This site on the bacilliredoxin BH1716 of Halalkalibacterium halodurans asks an antibody to match several kinds of chemistry at once: a helix with aromatic and aliphatic side chains, a cysteine-bearing stretch with accessible backbone, a pair of prolines, and patches where opposite charges sit close together. All structures and binding outcomes here are computed, and none comes from an experiment.

Target sequence: MSMHYEDYMRQVVEPMRRELTERGFKELLTPEEVEQYMESAEGTTLVVINSVCGCAAGLARPAAVTSLAHDKHPDHLVTVFAGQEKEATAKMREYLAPNPPSSPSMALFKGKELVHFIPREEIEGAEPEALIRRLAMAYNEHCE

Starting antibody Fv: VH: QVQLQESGPGLVKPSQTLSLTCSFSGFSLAISYGEFGWIRQPSGKGLEWLAYIFSNGIALYNPSLKSRLTISKDTSKNQVSLKITSVTAADTAVYFCARGDDLAIDYWGQGTLVTVSS VL: DIQMTQSTSSLSASVGDRVTITCRASQRISSSLAWYQQKPGKAVKLLIYYTRYLESGVPSRFSGSGSGTDYTLTISSLQQEDFATYFCQQAYEYPLTFGQGTKLEIK

Co-folded model of the target and the binder:
């Protein structure tokens, strides 16, 4: 193979990671990191399943970030990058059962309990403000 | 409803450039999501992934054909295009446009046959 | 590149039969495997993604299983409309690669 896709893609996706990490999201890069976090999680966690998809760029990441301005918001912020950290993403998806794999997606947890899930189909084509309100309403219901 | 339709030349002479266009309906590439690309199938043969173009305009190519391939996106026309230079008989195939993500290729066009013959 | 192998190129079966189609990857692909149905004159149809999840609108008689390098598509009770060619595809890394296909023919 004349080009190493992994190295190329690492550079391409770095800005997409920074959109979340610069706003307080912790990247979980291995299945062990995901398991360690989720098995010890307390309080509320927003999980973003990050993606190179345009609806992640235009909707999921901006909405997740903008929603954090809400007075009630999650205690913790984590993310896995679908298509990049495939094993970490697969591990996180075990906690999202029985929801099918979906990229991008967003999930709110209380401890290990999934309490709100937004799949790609409900991100794709949503109005940005409606998506932010949906997140804010989930925070009102489950966050302190 | 998402629909994908290929448009191509049908017949191309060896050494010429093959140009294909995929037109999309049911969504807008301008606010787009997904990875758009091309897969081909020679007669009675398997499928070969050729290229994707990502939402940010970056392209990935199958390395077996990379120097001959160019994929591009025109958001104002809601189209994705593929060019293959210096074609030979080995490039004779049905060409499918497609949309995918990290999990699968969830939308396929009907395919368009391109024959490379003198 | 990851090579995908479908050891059976052609399979004869009757309506009502249980059919299993196999696919092997040249390396572990972390269940990142999809199945497609191809009929002449029709667009290729995604059936199953991530080994076992049915695409919307796909009948429940289709199922997928497997792990590591070995994967299967099962049709529990074959219908007339299921006679087609079936391809597996790995979604683990680029370039994306497909099995050569298994043609399911009426017996």
């Amino acid at each position: 193979m004349s080009m190493h896709y992994e190295d190329y893609m690492r550079q391409v996706v770095e800005p997409m990671r920074r959109e979340l990490t610069e706003r307080g999201f912790k990247e979980l890069l291995t299945p062990e990191e995901v398991e360690q976090y989720m098995e010890s999680a307390e309080g509320t966690t927003l999980v973003v399943i990050n993606s190179v998809c345009g609806c992640a760029a235009g909707l999921a990441r901006p909405a997740a970030v903008t929603s954090l301005a809400h007075d009630k918001h999650p205690d913790h912020l984590v993310t896995v990058f679908a298509g990049q950290e495939k094993e970490a993403t697969a591990k996180m998806r075990e906690y999202l059962a029985p929801n099918p794999p979906s990229s991008p997606s967003m999930a709110l947890f209380k401890g290990k309990e999934l309490v709100h899930f937004i799949p790609r189909e409900e991100i794709e084509g949503a109005e940005p403000e409606a998506l932010i309100r949906r997140l804010a309403m989930a925070y009102n219901e489950h966050c302190e | 409803q998402v629909q994908l339709q290929e448009s191509g030349p049908g017949l191309v002479k060896p050494s010429q450039t093959l140009s294909l266009t995929c037109s999309f309906s049911g969504f807008s590439l301008a606010i787009s999501y997904g990875e758009f690309g091309w897969i081909r199938q020679p007669s009675g043969k398997g499928l070969e992934w050729l290229a994707y173009i990502f939402s940010n305009g970056i392209a990935l190519y199958n390395p077996s054909l990379k120097s001959r391939l160019t994929i591009s996106k025109d958001t104002s026309k809601n189209q994705v295009s593929l060019k293959i230079t210096s074609v030979t008989a080995a490039d004779t195939a049905v060409y499918f446009c497609a949309r995918g993500d990290d999990l699968a290729i969830d939308y396929w066009g009907q395919g368009t046959l391109v024959t490379v013959s003198s | 590149d990851i090579q995908m192998t479908q050891s059976t190129s052609s399979l004869s079966a009757s309506v009502g039969d249980r059919v299993t189609i196999t696919c092997r990857a040249s390396q572990r692909i972390s269940s990142s495997l999809a199945w497609y149905q191809q009929k002449p004159g029709k667009a290729v149809k995604l059936l199953i993604y991530y080994t076992r999840y049915l695409e919307s609108g796909v009948p429940s008689r289709f199922s997928g299983s497997g792990s590591g390098t070995d994967y299967t598509l099962t049709i529990s009770s074959l219908q007339q409309e299921d006679f087609a060619t079936y391809f597996c595809q790995q979604a683990y890394e680029y370039p994306l690669t497909f099995g050569q296909g298994t043609k399911l023919e009426i017996k």

Numbering is sequential along each chain. Antibody residues are marked VH or VL, and unmarked residues belong to the target.

## Variant 1

VH Ala59Trp enlarges a residue that grazes target Tyr8, VH Arg99Trp replaces one that forms a salt bridge with Glu124 near Arg120, and VL Tyr92His alters a partner of Lys86 and Glu87. Computed binding goes down sharply from the start.

VH Trp59 packs against Tyr8 and VL His92 keeps both hydrogen bonds, but VH Trp99 finds no lasting partner, and contacts with Val52 are lost nearby. The missing salt bridge may contribute, although the three effects cannot be separated.

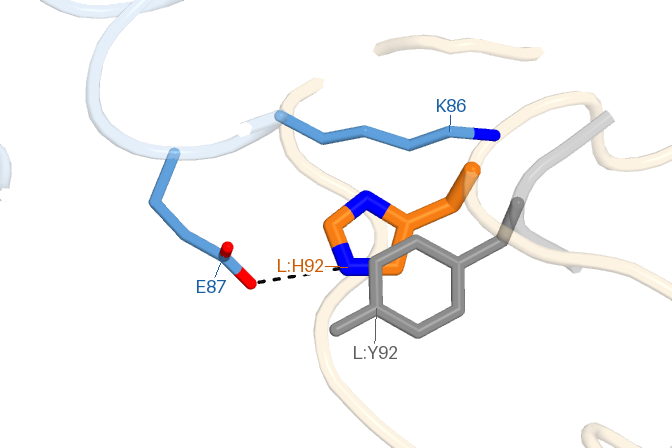
VL Tyr92His beside Lys86 and Glu87, with the old side chain gray, the new one orange and target residues blue. The close-ups each come from a single predicted structure, whose polar contacts are dashed; the text counts only contacts that most of the models share.

## Variant 2

VH Ala59Phe revisits the position beside Tyr8, while VL Glu93Tyr removes a negative charge near target Glu6. The pair is predicted to be harmless but no help, so the starting design stays.

Both rings only skim the target. Any relief of charge repulsion may be offset by contacts lost at Met9 and Val52.

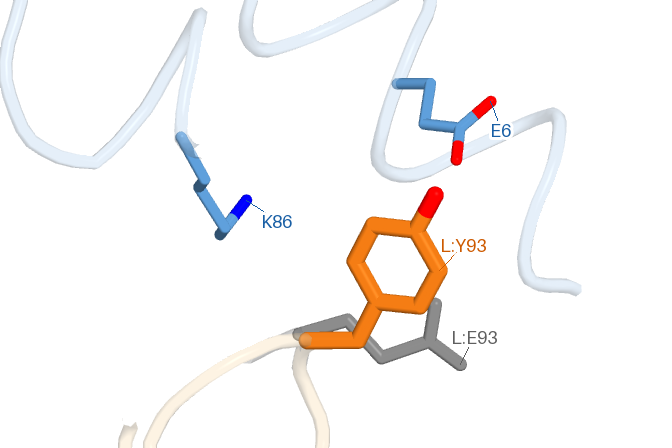
VL Glu93Tyr with target Glu6 and Lys86.

## Variant 3

VH Glu35Val and VH Ser55Thr change residues that, respectively, rest against Val52 and hydrogen-bond to its backbone. VL Tyr92Asp replaces the ring engaging Lys86 and Glu87. This variant scores below the starting design.

VH Val35 still touches Val52, and VH Thr55 adds a bond to the Gly54 backbone. VL Asp92, however, keeps only its backbone bond to Lys86. A carboxylate plausibly suits neighboring Glu87 poorly, and that residue also loses its bond to VL Ser30.

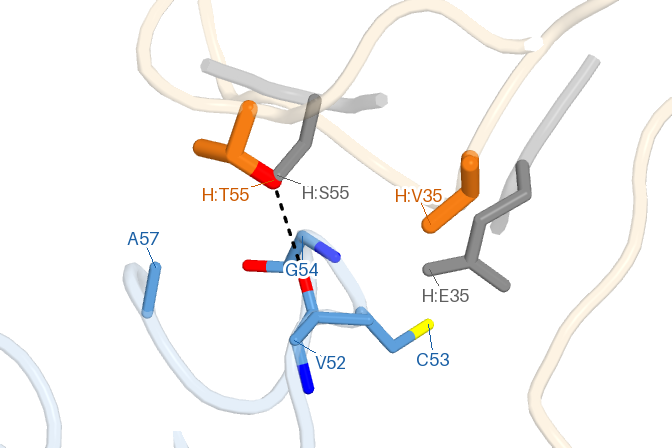
VH Ser55Thr and VH Glu35Val with target Val52, Cys53, Gly54 and Ala57.

## Variant 4

The substitutions are VH Ser32Phe, at the fringe of Gly54 and Cys55; VH Glu35Ile, against Val52; and VH Asp106Val, in faint contact with Arg120. The result is expected to be a much weaker binder than the start.

VH Phe32 reaches Gly58 and Leu59, VH Ile35 stays on Val52, and VH Val106 makes no stable contact. Removing two acids near the basic Arg120 may cost more than the new packing returns.

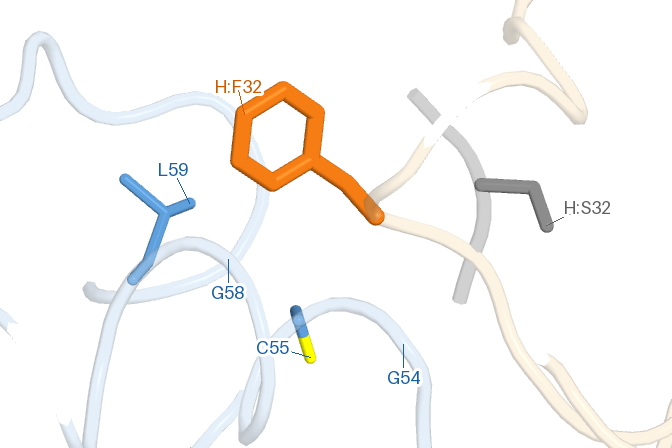
VH Ser32Phe with target Gly54, Cys55, Gly58 and Leu59.

## Variant 5

VH Leu29Phe changes a residue with no regular target contact, and VH Ala59Thr changes the one grazing Tyr8. Computed binding goes up, making this the best design so far.

Neither residue gains a contact, so the interface does not explain the improvement. The larger ring or the branched threonine might help shape its own loop.

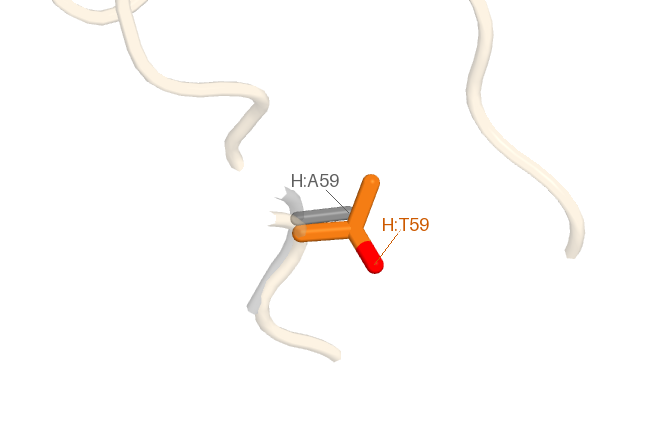
VH Ala59Thr, with no target residue near enough to draw.

## Variant 6

VH Phe36Val shrinks a side chain that does not engage the target, and VH Ile58Ala trims one lying against Tyr8 and Val12. The variant scores level with the best design so far and is set aside.

VH Ala58 retains only Val12, while the backbone of VH Thr59 now hydrogen-bonds to Tyr8. Elsewhere, a salt bridge between VH Asp106 and Arg120 disappears. Gains and losses may roughly cancel.

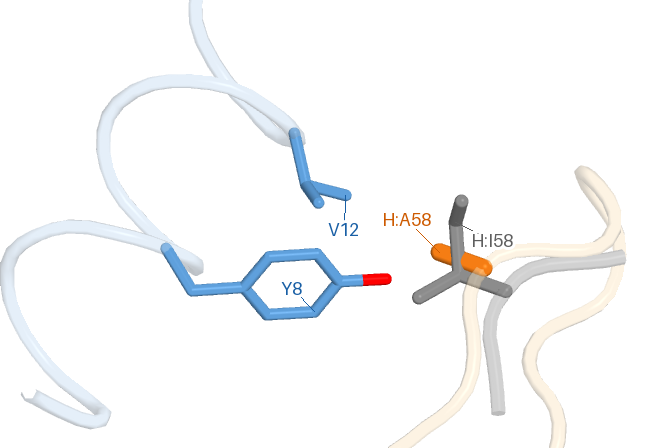
VH Ile58Ala with target Tyr8 and Val12.

## Variant 7

VH Ile58Ala, at Tyr8 and Val12, now comes with VL Ser30Gly, which removes a hydrogen-bond partner of Glu87, and VL Tyr94Trp, which changes a ring touching Tyr5. Together they are predicted to be helpful, and all three are carried forward.

VL Trp94 offers Tyr5 a broader aromatic face, VH Thr59 again bonds to Tyr8, and VH Glu35 bonds to the Cys53 backbone. Since VH Ala58 brought no net gain in variant 6, the VL changes may matter, though VH Phe36Val could have masked a benefit there.

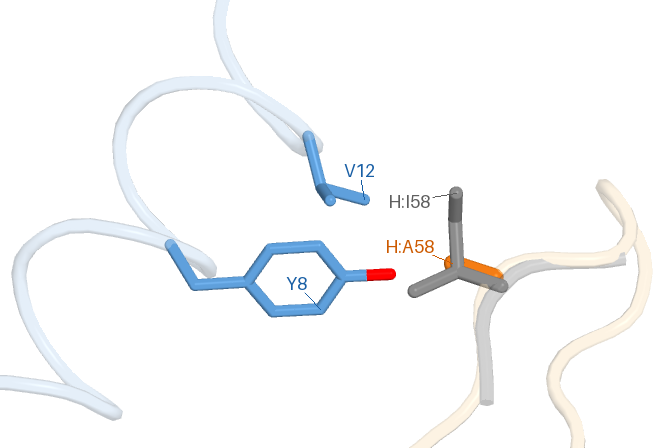
VH Ile58Ala in this variant, beside target Tyr8 and Val12.

## Variant 8

VH Gly34Gln adds a side chain at the edge of Arg120, VH Asp102Glu lengthens an acid that touches Ala82 and bonds to Ser103, and VL Glu93Ser changes a residue now out of contact. Computed binding is about unchanged, and none is kept.

VH Gln34 bonds to Glu124, and VH Glu102 forms a salt bridge with Arg93. Meanwhile VH Glu35 lets go of Val52 and Cys53, which may offset those additions.

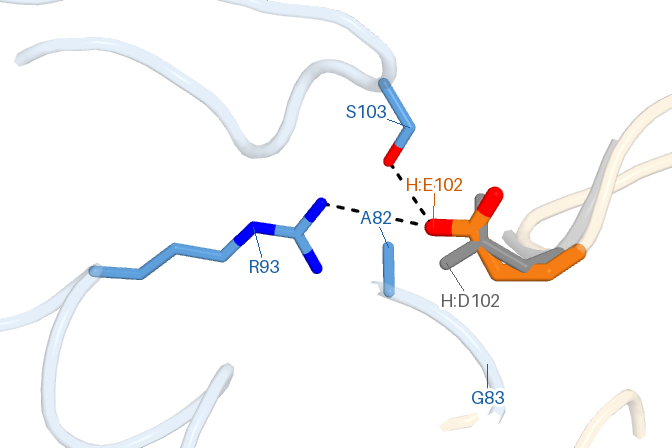
VH Asp102Glu with target Ala82, Gly83, Arg93 and Ser103.

## Variant 9

Three lightly engaged residues change: VH Asn56Met near Val12 and Met16, VH Gly100Glu near Arg120, and VL Pro95Gln near Tyr5. The combination is predicted to be harmful.

VH Met56 settles against both hydrophobic neighbors, but the other two new residues find no steady partner, and hydrogen bonds to Tyr5 and Cys53 are lost. Glycine and proline have unusual backbone preferences, so replacing them may distort their loops.

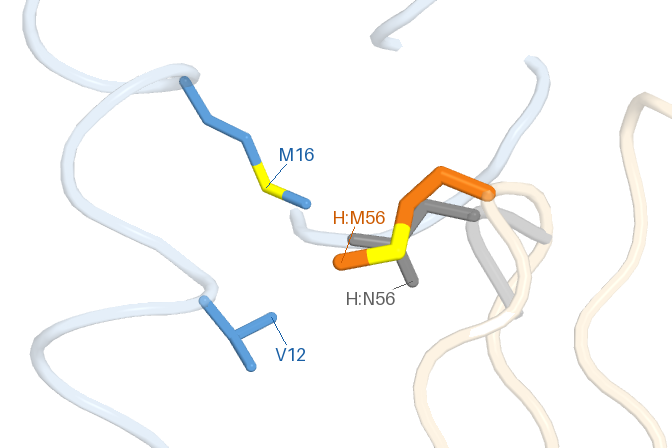
VH Asn56Met with target Val12 and Met16.

## Variant 10

VH Arg99Lys swaps the base paired with Glu124, and VL Trp94Tyr restores the original ring against Tyr5. This variant scores below the best design so far.

Both new residues keep the same partners, although VH Glu35 loses its bond to Cys53 and VH Phe54 leaves Val52. The result fits a preference for the larger tryptophan, for arginine's broad charged group, or for both.

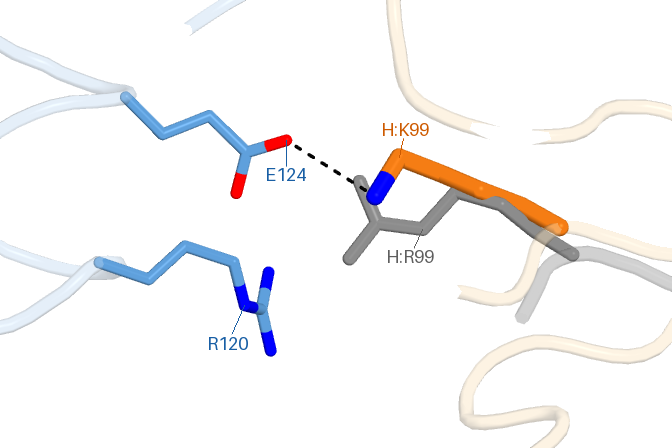
VH Arg99Lys with target Arg120 and Glu124.

## Variant 11

VH Phe29Leu, VH Ala58Ile and VH Thr59Ala restore starting residues at positions that currently brush Glu124, touch Val12 and bond to Tyr8, respectively. Computed binding drops steeply.

VH Ile58 regains Tyr8 and VH Ala59 keeps the backbone bond, so their own contacts explain little. VH Leu60 loses Met9 and VL Tyr49 loses Pro101, suggesting that the replaced trio helps seat other residues.

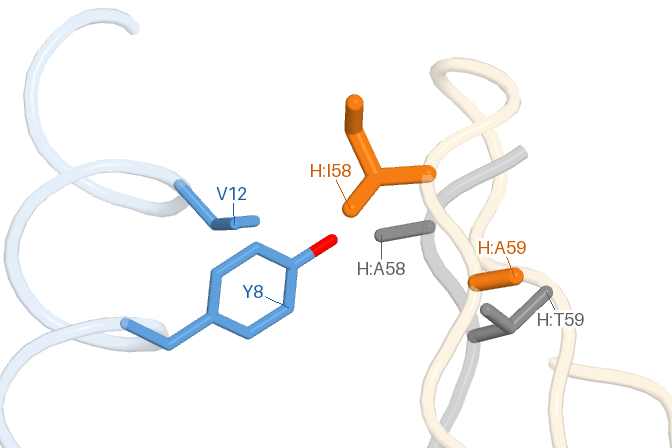
VH Ala58Ile and VH Thr59Ala with target Tyr8 and Val12.

## Variant 12

VH Glu35Ser shortens the residue contacting Val52 and Cys53, while VH Leu103Gln puts a polar group in place of a leucine lying on Pro101. The expected result is a far weaker binder.

VH Ser35 hardly reaches Val52, VH Gln103 leaves Pro101, and VH Asp101 loses its salt bridge to Arg120. Serine is probably too short to reach the Cys53 backbone, and an amide is a poor match for proline's nonpolar ring.

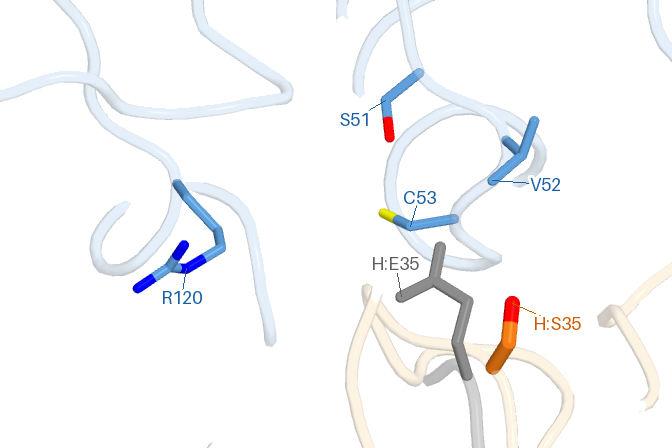
VH Glu35Ser with target Ser51, Val52, Cys53 and Arg120.

## Variant 13

VH Asp102Glu, at Ala82 and Ser103, returns alongside VH Ile105Phe and VL Thr51Ile, two positions without stable target contacts. The variant scores above the best design so far and replaces it.

VH Glu102 bridges to Arg93, keeps the Ser103 bond and lies against Ala82 and Gly83. VL Tyr50 also gains contacts with Ala90 and Arg93. Glutamate's extra reach may help, but the same bridge gave no net gain in variant 8. The other two substitutions, still out of contact, may act indirectly.

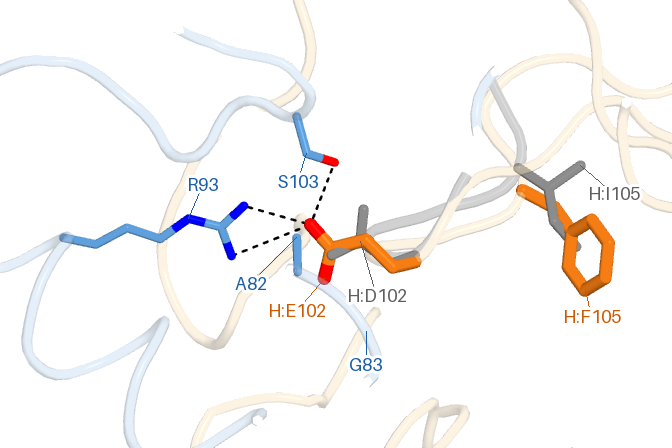
VH Asp102Glu and VH Ile105Phe with target Ala82, Gly83, Arg93 and Ser103.

## Variant 14

VH Tyr33Leu replaces the ring covering Gly54 and Cys55. VH Glu35Leu changes a residue now only brushing Val52 and Cys53, and VH Asn56Ala trims one near Val12 and Met16. The set is predicted to be very harmful.

VH Leu33 still packs there but lacks the backbone bond to Gly54, VH Leu35 disengages, and VH Ala56 merely grazes Met16. Losing polar groups around the target's accessible backbone is a plausible cause.

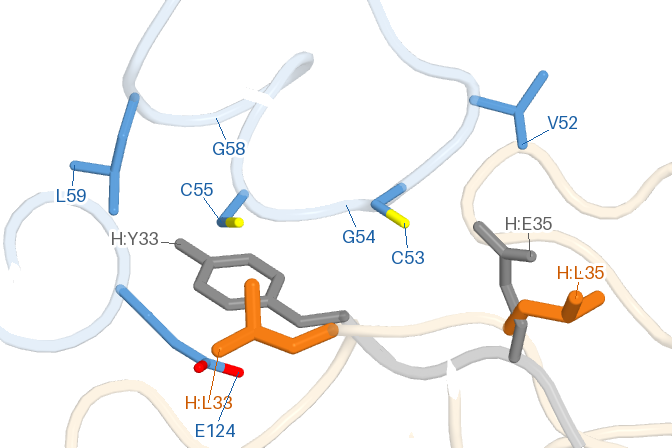
VH Tyr33Leu and VH Glu35Leu with target residues including Val52, Cys53, Gly54, Cys55 and Glu124.

## What the predictions favor

Variant 13 is the best overall and is expected to be a much stronger binder than the start. It carries Leu29Phe, Ile58Ala, Ala59Thr, Asp102Glu and Ile105Phe in VH, and Ser30Gly, Thr51Ile and Tyr94Trp in VL.

Final sequence: VH: QVQLQESGPGLVKPSQTLSLTCSFSGFSFAISYGEFGWIRQPSGKGLEWLAYIFSNGATLYNPSLKSRLTISKDTSKNQVSLKITSVTAADTAVYFCARGDELAFDYWGQGTLVTVSS VL: DIQMTQSTSSLSASVGDRVTITCRASQRIGSSLAWYQQKPGKAVKLLIYYIRYLESGVPSRFSGSGSGTDYTLTISSLQQEDFATYFCQQAYEWPLTFGQGTKLEIK

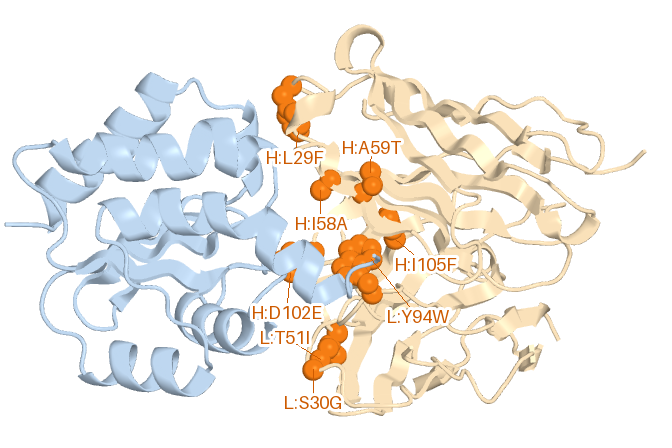
The final complex, with the target pale blue, the antibody pale orange and side chains that differ from the start as orange spheres.

Along the target helix from Tyr5 to Val12, the predictions favor nonpolar packing from VH Phe54, VH Leu60, VL Trp94 and a small VH Ala58, with backbone bonds from VH Thr59 and VH Tyr61. The cysteine-bearing stretch takes an aromatic VH Tyr33 and a hydroxyl at VH Ser55, while VH Phe29 rests on Glu124. Target Pro101 is covered by VH Leu103 and VL tyrosines 49, 50 and 53. Acids at VH 101 and VH 102 pair with Arg120 and Arg93, and VL Tyr92 engages Lys86 and Glu87.

The predictions also favor keeping VH Glu35 and VH Arg99: every variant replacing either scores lower, even though their final contacts do not show why. They argue against an acid at VL 92, a polar residue at VH 103, and replacing VH Gly100 or VL Pro95. Because the substitutions come in groups, each preference remains an inference.